The binder covers a mostly helical patch on the ArnR1-like winged helix-turn-helix domain-containing protein from Sulfodiicoccus acidiphilus. Two helices and the loop between them form most of this surface, which mixes arginine and lysine with small polar residues, a methionine and a phenylalanine.

Target sequence: MALMKYRRRTRLEIVKAILSTCKEGKSKTRIMRETNLNFRLTRRWVRRLVELKALNEFQGKYYTTDIGLEMLNKINEYELVRKAYRQIEMEIYDEIGSSKKVKRKLQQKN

The starting design is a 65-residue helical minibinder: MKVTSYDVAKAVKEHFEGQEFTLEEVREFIREFLEENGNDPELAELYETLDDEELREFIDMLKDL

The two are predicted to dock like this:
């Protein structure tokens, strides 16, 4: 197996991608193309987001609602907080010379 | 370069356009298409494990292409 490369997207990354692309109305096929999600993930998360009222379906197209925009705002805020947390953690470990971060895979920093 | 789920959808639509077909014929076409186009194990597993309802939804989605 390729050791590397294809990192699985988290649930938050999937939700963010779908809600972002559906700010303008998109069919499921366009969602799948623009987010580069496979069919099963696209089907599952579009259904879930409609159930949560974060997407609204109208005439075969999906539109990000005000609830969906609020979710996007929360996801963006969460990502900023997590990034700040990791920066502080890295600075502390750099100062004390710990090798524990090396084993924890700093490659998750985004 | 790499076949995507969207590429599978385009191939199925192009192959079966204007024809009558069974779900089994679609499954067989997808399997052969993937074997000839990179043989991606994740896509092969996805399409091998779709049940009939999922496959009908995939086919219905082709109307949007």
């Amino acid at each position: 197996m390729a050791l590397m490369k294809y990192r699985r997207r988290t649930r938050l990354e999937i939700v963010k991608a779908i809600l972002s692309t559906c700010k303008e109305g998109k069919s499921k096929t366009r969602i799948m193309r623009e987010t580069n999600l496979n069919f099963r993930l696209t089907r599952r998360w579009v259904r879930r987001l409609v159930e949560l009222k974060a997407l609204n379906e109208f005439q075969g197209k999906y539109y990000t609602t005000d609830i969906g925009l609020e979710m996007l705002n929360k996801i963006n805020e969460y990502e900023l907080v997590r990034k700040a947390y990791r920066q502080i953690e890295m600075e502390i470990y750099d100062e004390i010379g710990s090798s524990k971060k090396v084993k924890r895979k700093l490659q998750q920093k985004n | 370069m790499k076949v995507t789920s969207y590429d599978v959808a385009k191939a199925v639509k192009e192959h079966f356009e204007g024809q009558e077909f069974t779900l089994e014929e679609v499954r067989e076409f997808i399997r052969e298409f993937l074997e000839e186009n990179g043989n991606d194990p994740e896509l092969a597993e996805l399409y091998e494990t779709l049940d009939d309802e999922e496959l009908r939804e995939f086919i219905d989605m082709l109307k949007d292409l």

All structures and outcomes here come from computation, and none has been measured in an assay. Each variant is built on the current lead, the best design up to that point, and compared with it.

What M61W does to predicted binding, relative to the starting design, is improve it greatly. With methionine at this position in binder helix 4, the model cannot place the binder reliably. Tryptophan settles against target K28, T29, M32, F39, T42 and R43. Its broad ring probably anchors the complex by covering both hydrophobic side chains and the aliphatic stems of the basic ones. This variant becomes the current lead.

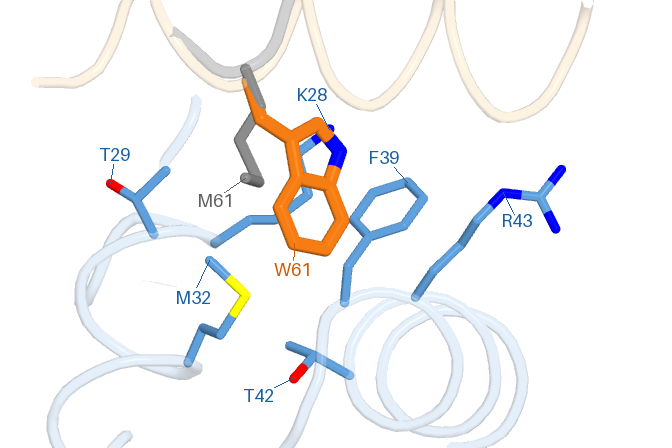
M61W beside target K28, T29, M32, F39, T42 and R43, with the old side chain in gray, the new one in orange and target residues in blue. Each close-up shows one of several predicted models, with close polar atoms joined by dashes; the text goes by what most predictions agree on, which may be fewer bonds.

Status of Y6T: predicted affinity sharply diminished versus the current lead. The tyrosine, in binder helix 1, lies against target M32 and R33, and with threonine the binder has no dependable placement. A short, branched side chain presumably cannot span the surface that the ring covers. Tyrosine stays.

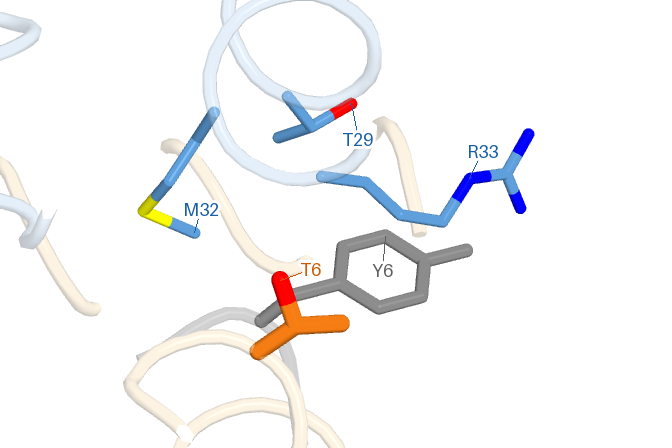
Y6T with target T29, M32 and R33.

Consider S5Y/E54Q/F58L, which tends to worsen modelled binding severely. In the lead, S5 of helix 1 touches target N38 and hydrogen-bonds to the backbone of target F39. On helix 4, E54 forms a salt bridge with target R40, and F58 rests on F39. The variant has no well-defined binding mode and is dropped. Crowding at 5, lost charge at 54 and a lost ring at 58 are all possible causes.

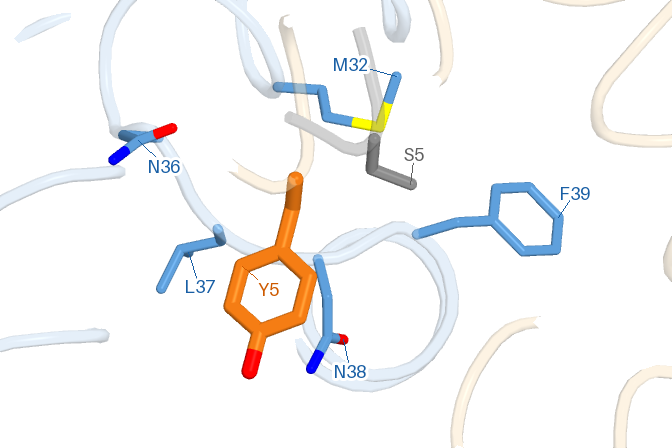
S5Y with target M32, N36, L37, N38 and F39.

The D64E variant's affinity for the target is estimated to be higher than that of the current lead. Near the end of helix 4, aspartate merely rests against target S27 and T29. Glutamate hydrogen-bonds to both, and to the backbone of K28 and T29, while forming a salt bridge with K28. The extra methylene appears to bring the carboxylate within reach of the start of a target helix, where free backbone amides suit a negative charge. E64 joins the lead.

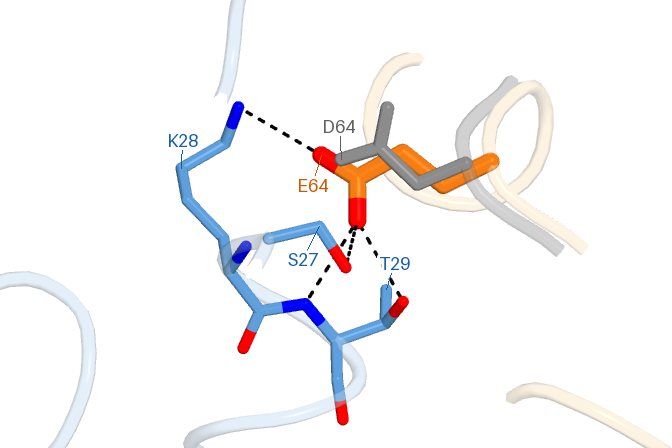
D64E with target S27, K28 and T29.

What L46F/E54D/E64R does to computed binding is reduce it drastically, and it is set aside. In the lead, L46 of helix 3 contacts target N38 and R40, E54 pairs with target R40 and R43, and E64 holds its hydrogen-bond network. The variant cannot be positioned with any certainty. Arginine in place of an acid next to target K28 is a natural suspect, though the bulkier 46 and shorter 54 may also contribute.

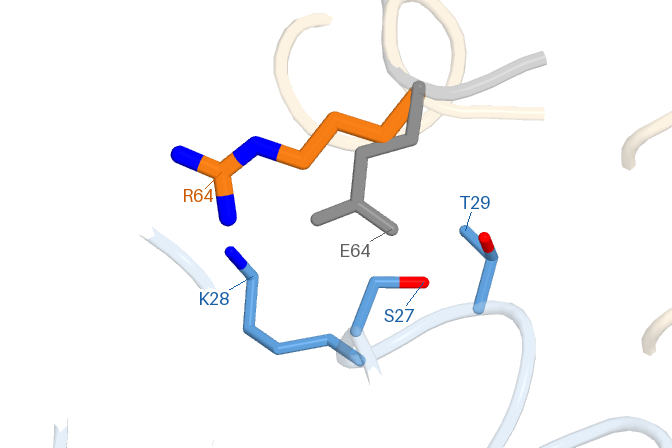
E64R, with the variant laid onto the earlier design's pose, beside target S27, K28 and T29.

Status of E57Y: affinity predicted to fall far below that of the current lead. E57, on helix 4, lies against target F39 and R43 and forms salt bridges with R43 and R47. Tyrosine leaves the docking uncertain and is not kept. Either its bulk or its lack of charge could be responsible.

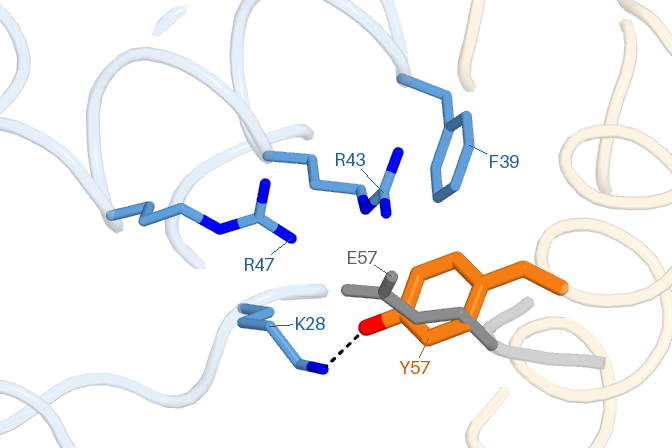
E57Y with target K28, F39, R43 and R47.

Consider E57M, which also tends to weaken predicted binding greatly. Methionine is flexible and much nearer glutamate in shape, yet again no reliable complex emerges. Since both neutral replacements fare badly, the likelier explanation is the loss of a carboxylate facing the target's arginines. The lead retains E57.

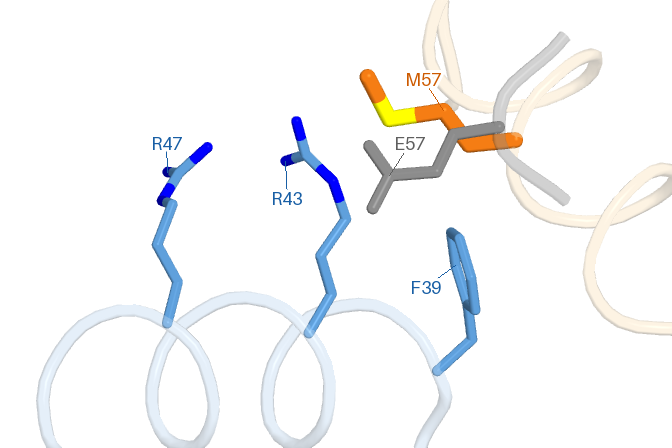
E57M with target F39, R43 and R47.

The E42V variant's affinity is estimated to be lower than that of the current lead. Neither residue at this helix 3 position keeps a steady hold on the target, so the contacts do not explain the loss. Valine's poor fit to helical backbones is one possibility. The mutation is discarded.

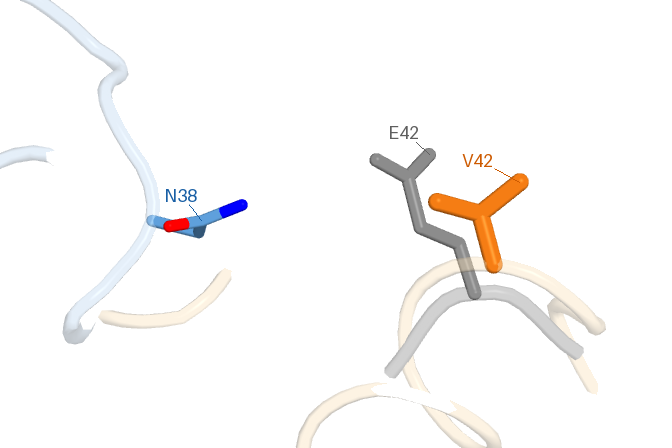
E42V with target N38.

What F58W does to modelled binding is reduce it heavily. The binder's phenylalanine sits against target F39, whereas tryptophan leaves the complex unresolved. The larger ring may not fit between that residue and the rest of the binder. F58 remains.

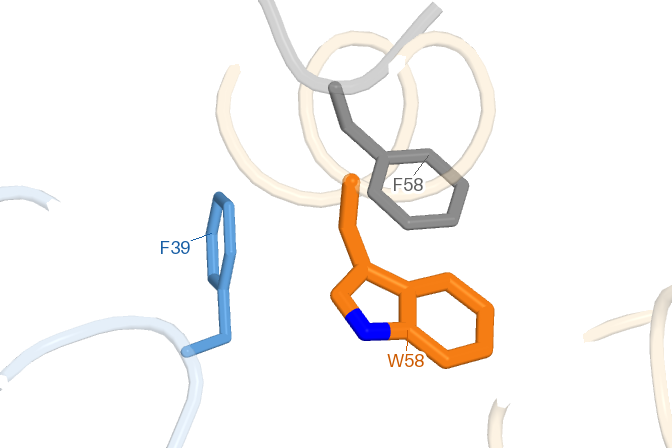
F58W with target F39.

Status of Q19R/N37E/L65I: predicted affinity retained from the current lead. Binder loop positions 19 and 37 make no lasting target contact before or after, and the terminal residue 65 leans on target T29 as either leucine or isoleucine. With the contacts at these positions unchanged, a neutral result is unsurprising. The lead stays as it is.

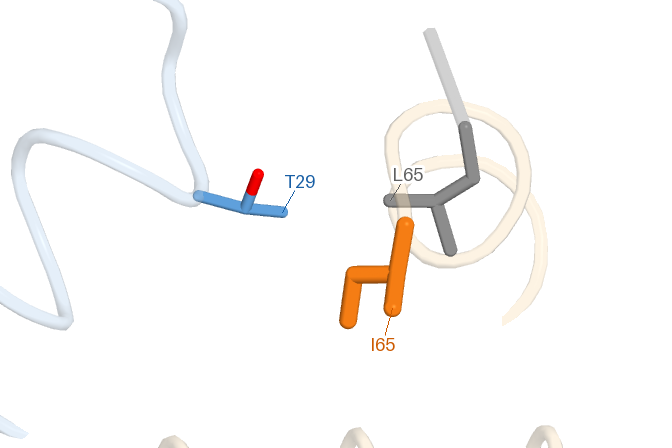
L65I with target T29.

Consider L43F, which tends to worsen computed binding by a wide margin. The leucine, in helix 3, has no steady target contact. Phenylalanine only grazes target N38, while binder Y6 loses its contact with target M32. The added bulk may disturb how the binder's helices sit together and so shift helix 1. Leucine is kept.

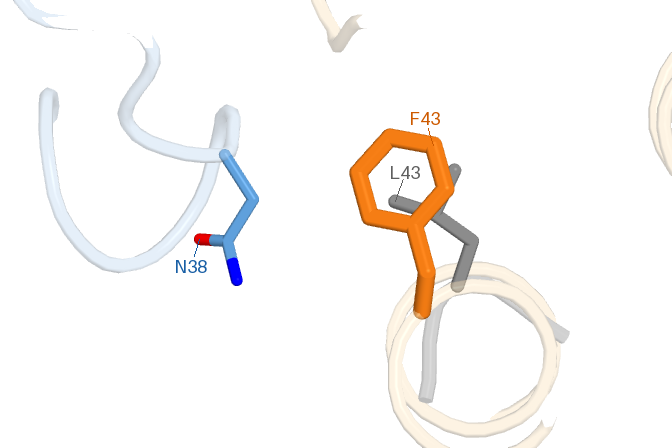
L43F with target N38.

The L46E/T49S/E64D variant's affinity is estimated to be lower than that of the current lead. Glutamate at 46 keeps contact with target N38 but loses R40. Serine at 49, also in helix 3, preserves threonine's hydrogen bonds to R40, including one from the backbone. Aspartate at 64 gives up its hydrogen bonds and salt bridge and only touches target S27. New contacts of binder L50 with R40 and E54 with R43 do not compensate. Reversing the earlier D64E gain is the most plausible cause, and the set is rejected.

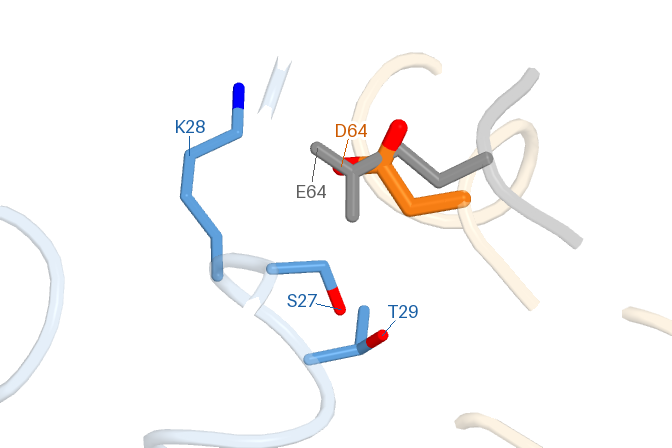
E64D with target S27, K28 and T29.

What E28Q/L46D/T49S does to predicted binding is improve it. Position 28, in binder helix 2, has no steady target contact either way, and S49 maintains the hydrogen bonds to target R40. Aspartate at 46 gives up leucine's contact with R40 but adds a hydrogen bond to target N38. The gain comes even though binder S5 loses its bond to the F39 backbone and binder Y6 its contact with M32. A short acid may suit the asparagine and its basic surroundings, but its effect is not isolated. All three mutations enter the lead.

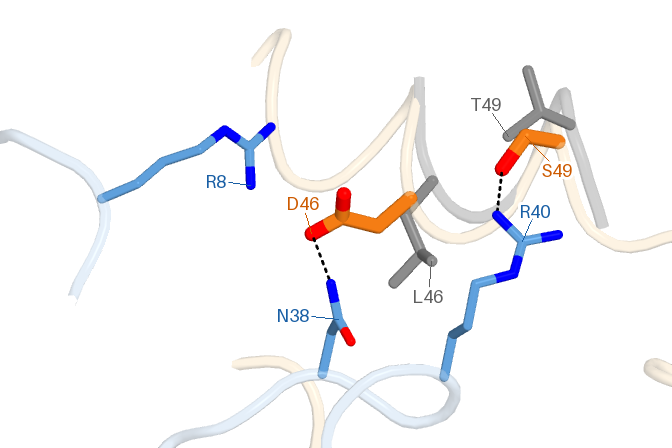
L46D and T49S, with the old binder laid onto the new pose, beside target R8, N38 and R40.

Status of E54L: computed affinity about level with the current lead. The salt bridge to target R40 gives way to nonpolar contact with target F39 and R43, and binder E57 loses its salt bridge to R47. The new packing seems to offset the lost charge pairs, suggesting that 54 need not be acidic. The lead keeps E54.

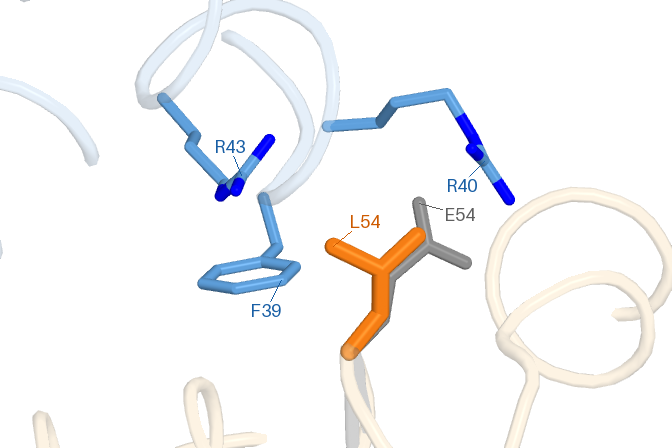
E54L with target F39, R40 and R43.

Consider E64H, which tends to lower modelled affinity steeply. Histidine only brushes target S27 and T29, without glutamate's hydrogen bonds or its salt bridge to K28, and binder Y6 loses contact with T29. Together with the aspartate results, this suggests that the site needs both negative charge and reach. E64 stays.

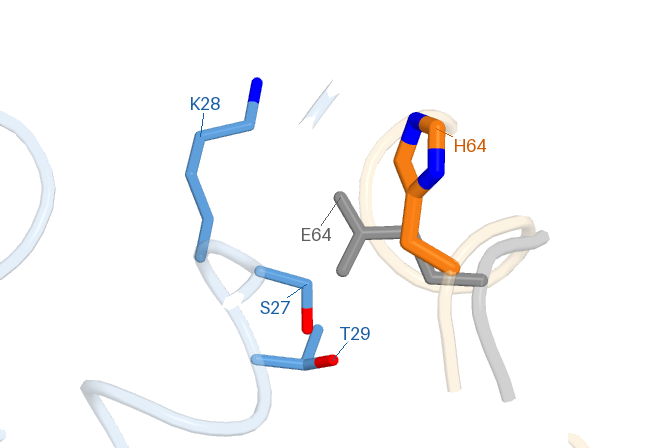
E64H with target S27, K28 and T29.

The E54K variant's affinity is estimated to be far lower than that of the current lead. Lysine gives up the salt bridge to target R40 and lies against target R43, bringing two positive charges together. Binder E57 loses R47 too, but that also happens with the tolerated leucine, so repulsion is the better explanation. Lysine is not carried forward.

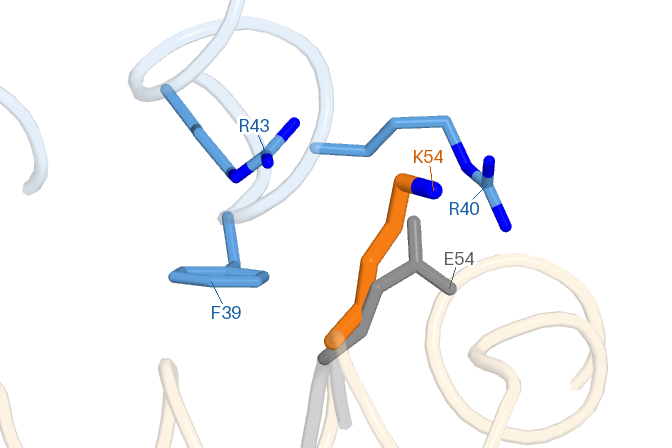
E54K with target F39, R40 and R43.

What E42M does to predicted binding is essentially nothing. Glutamate in the present lead only skims the target's own Y6 and R8, and methionine makes fuller contact with both, to no evident benefit. Tolerance of a helix-friendly neutral residue fits the idea that valine's drawback is its shape, though the lead has changed since that test. E42 is retained.

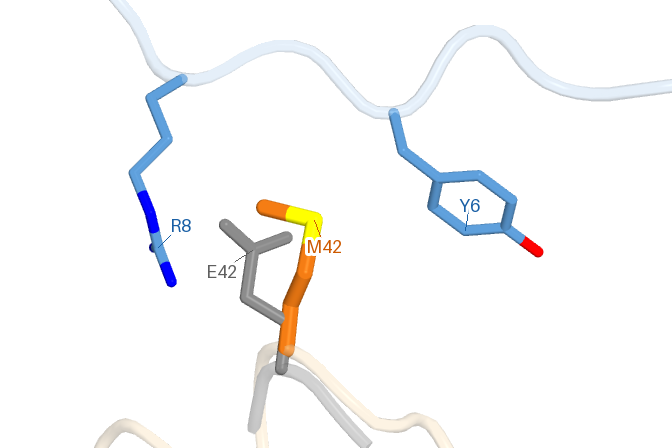
E42M with target Y6 and R8.

Status of E42D/E54I/E57A: predicted affinity greatly diminished versus the current lead. The mutations shorten the peripheral acid at 42 and remove those that pair with target R40, R43 and R47, and the model finds no convincing placement. E57A is the main suspect given the other replacements there, although two acids vanish from helix 4 together. None of the three is kept.

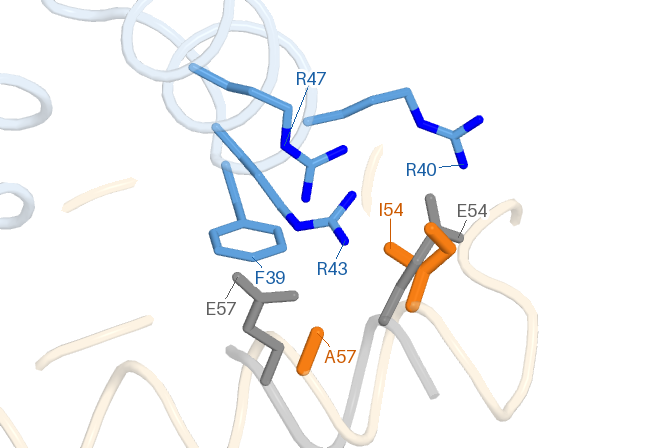
E57A and E54I with target F39, R40, R43 and R47.

Consider N39D/E54L/L65I, which tends to improve modelled binding. L54 trades the salt bridge with target R40 for contact with R43, I65 still rests on target T29, and binder loop position 39 has no steady target contact in either form. E54L is neutral alone, and L65I belongs to an earlier neutral set, so the contacts leave the gain unexplained. D39 might restore useful negative charge near a basic surface, but it is never tested alone. This variant becomes the lead.

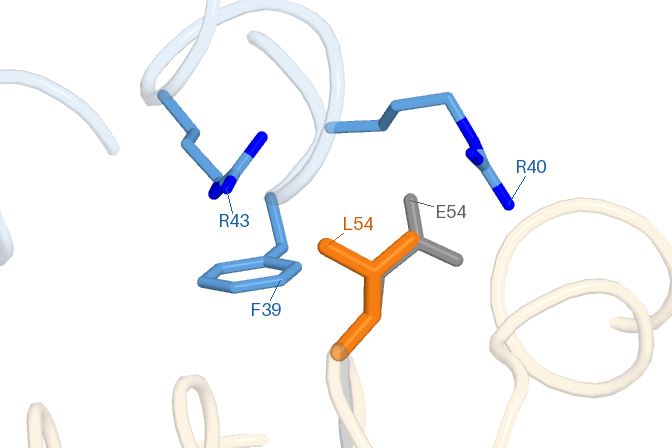
E54L with target F39, R40 and R43.

The best design overall is this lead, which carries E28Q/N39D/L46D/T49S/E54L/M61W/D64E/L65I. It has a confidently modelled interface and is predicted to bind far better than the start.

Final sequence: MKVTSYDVAKAVKEHFEGQEFTLEEVRQFIREFLEENGDDPELAEDYESLDDELLREFIDWLKEI

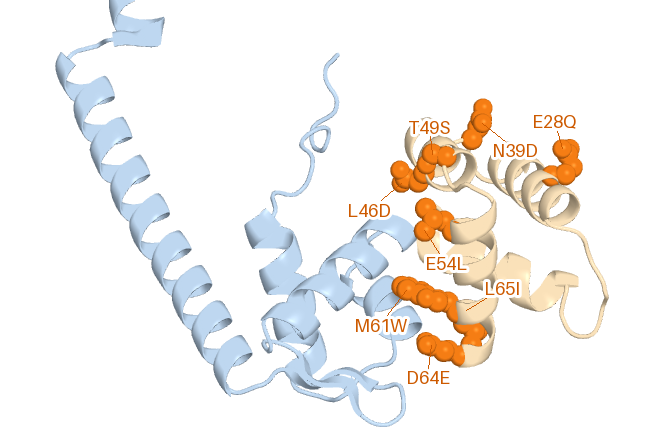
The whole final complex, with the target in pale blue, the binder in pale orange and side chains that differ from the start as orange spheres.

The predictions favor an aromatic center bordered by well-placed acids, with binder helix 4 carrying most of the interface. They call for tryptophan at 61, spread between target K28, T29, F39, T42 and R43, and phenylalanine at 58 against F39. Helix 1 adds tyrosine at 6, over target T29, M32 and R33. Glutamate is favored at 57, facing target R43, and at 64, where it reaches S27, K28, T29 and the backbone there.

Around the edge, the best model has aspartate at 46 hydrogen-bonded to target N38 and serine at 49 bonded to R40, though neither is tested alone. Binder S5 also touches N38, L50 meets F39, and E42 pairs with target R8. There appears to be room for glutamate or leucine at 54, glutamate or methionine at 42, and leucine or isoleucine at 65.

The changes to avoid, on these predictions, are a positive charge at 54, neutral replacements at 57, and a shorter acid or histidine at 64. Shrinking binder Y6 to threonine, enlarging F58 or L43, and placing valine at 42 are also disfavored.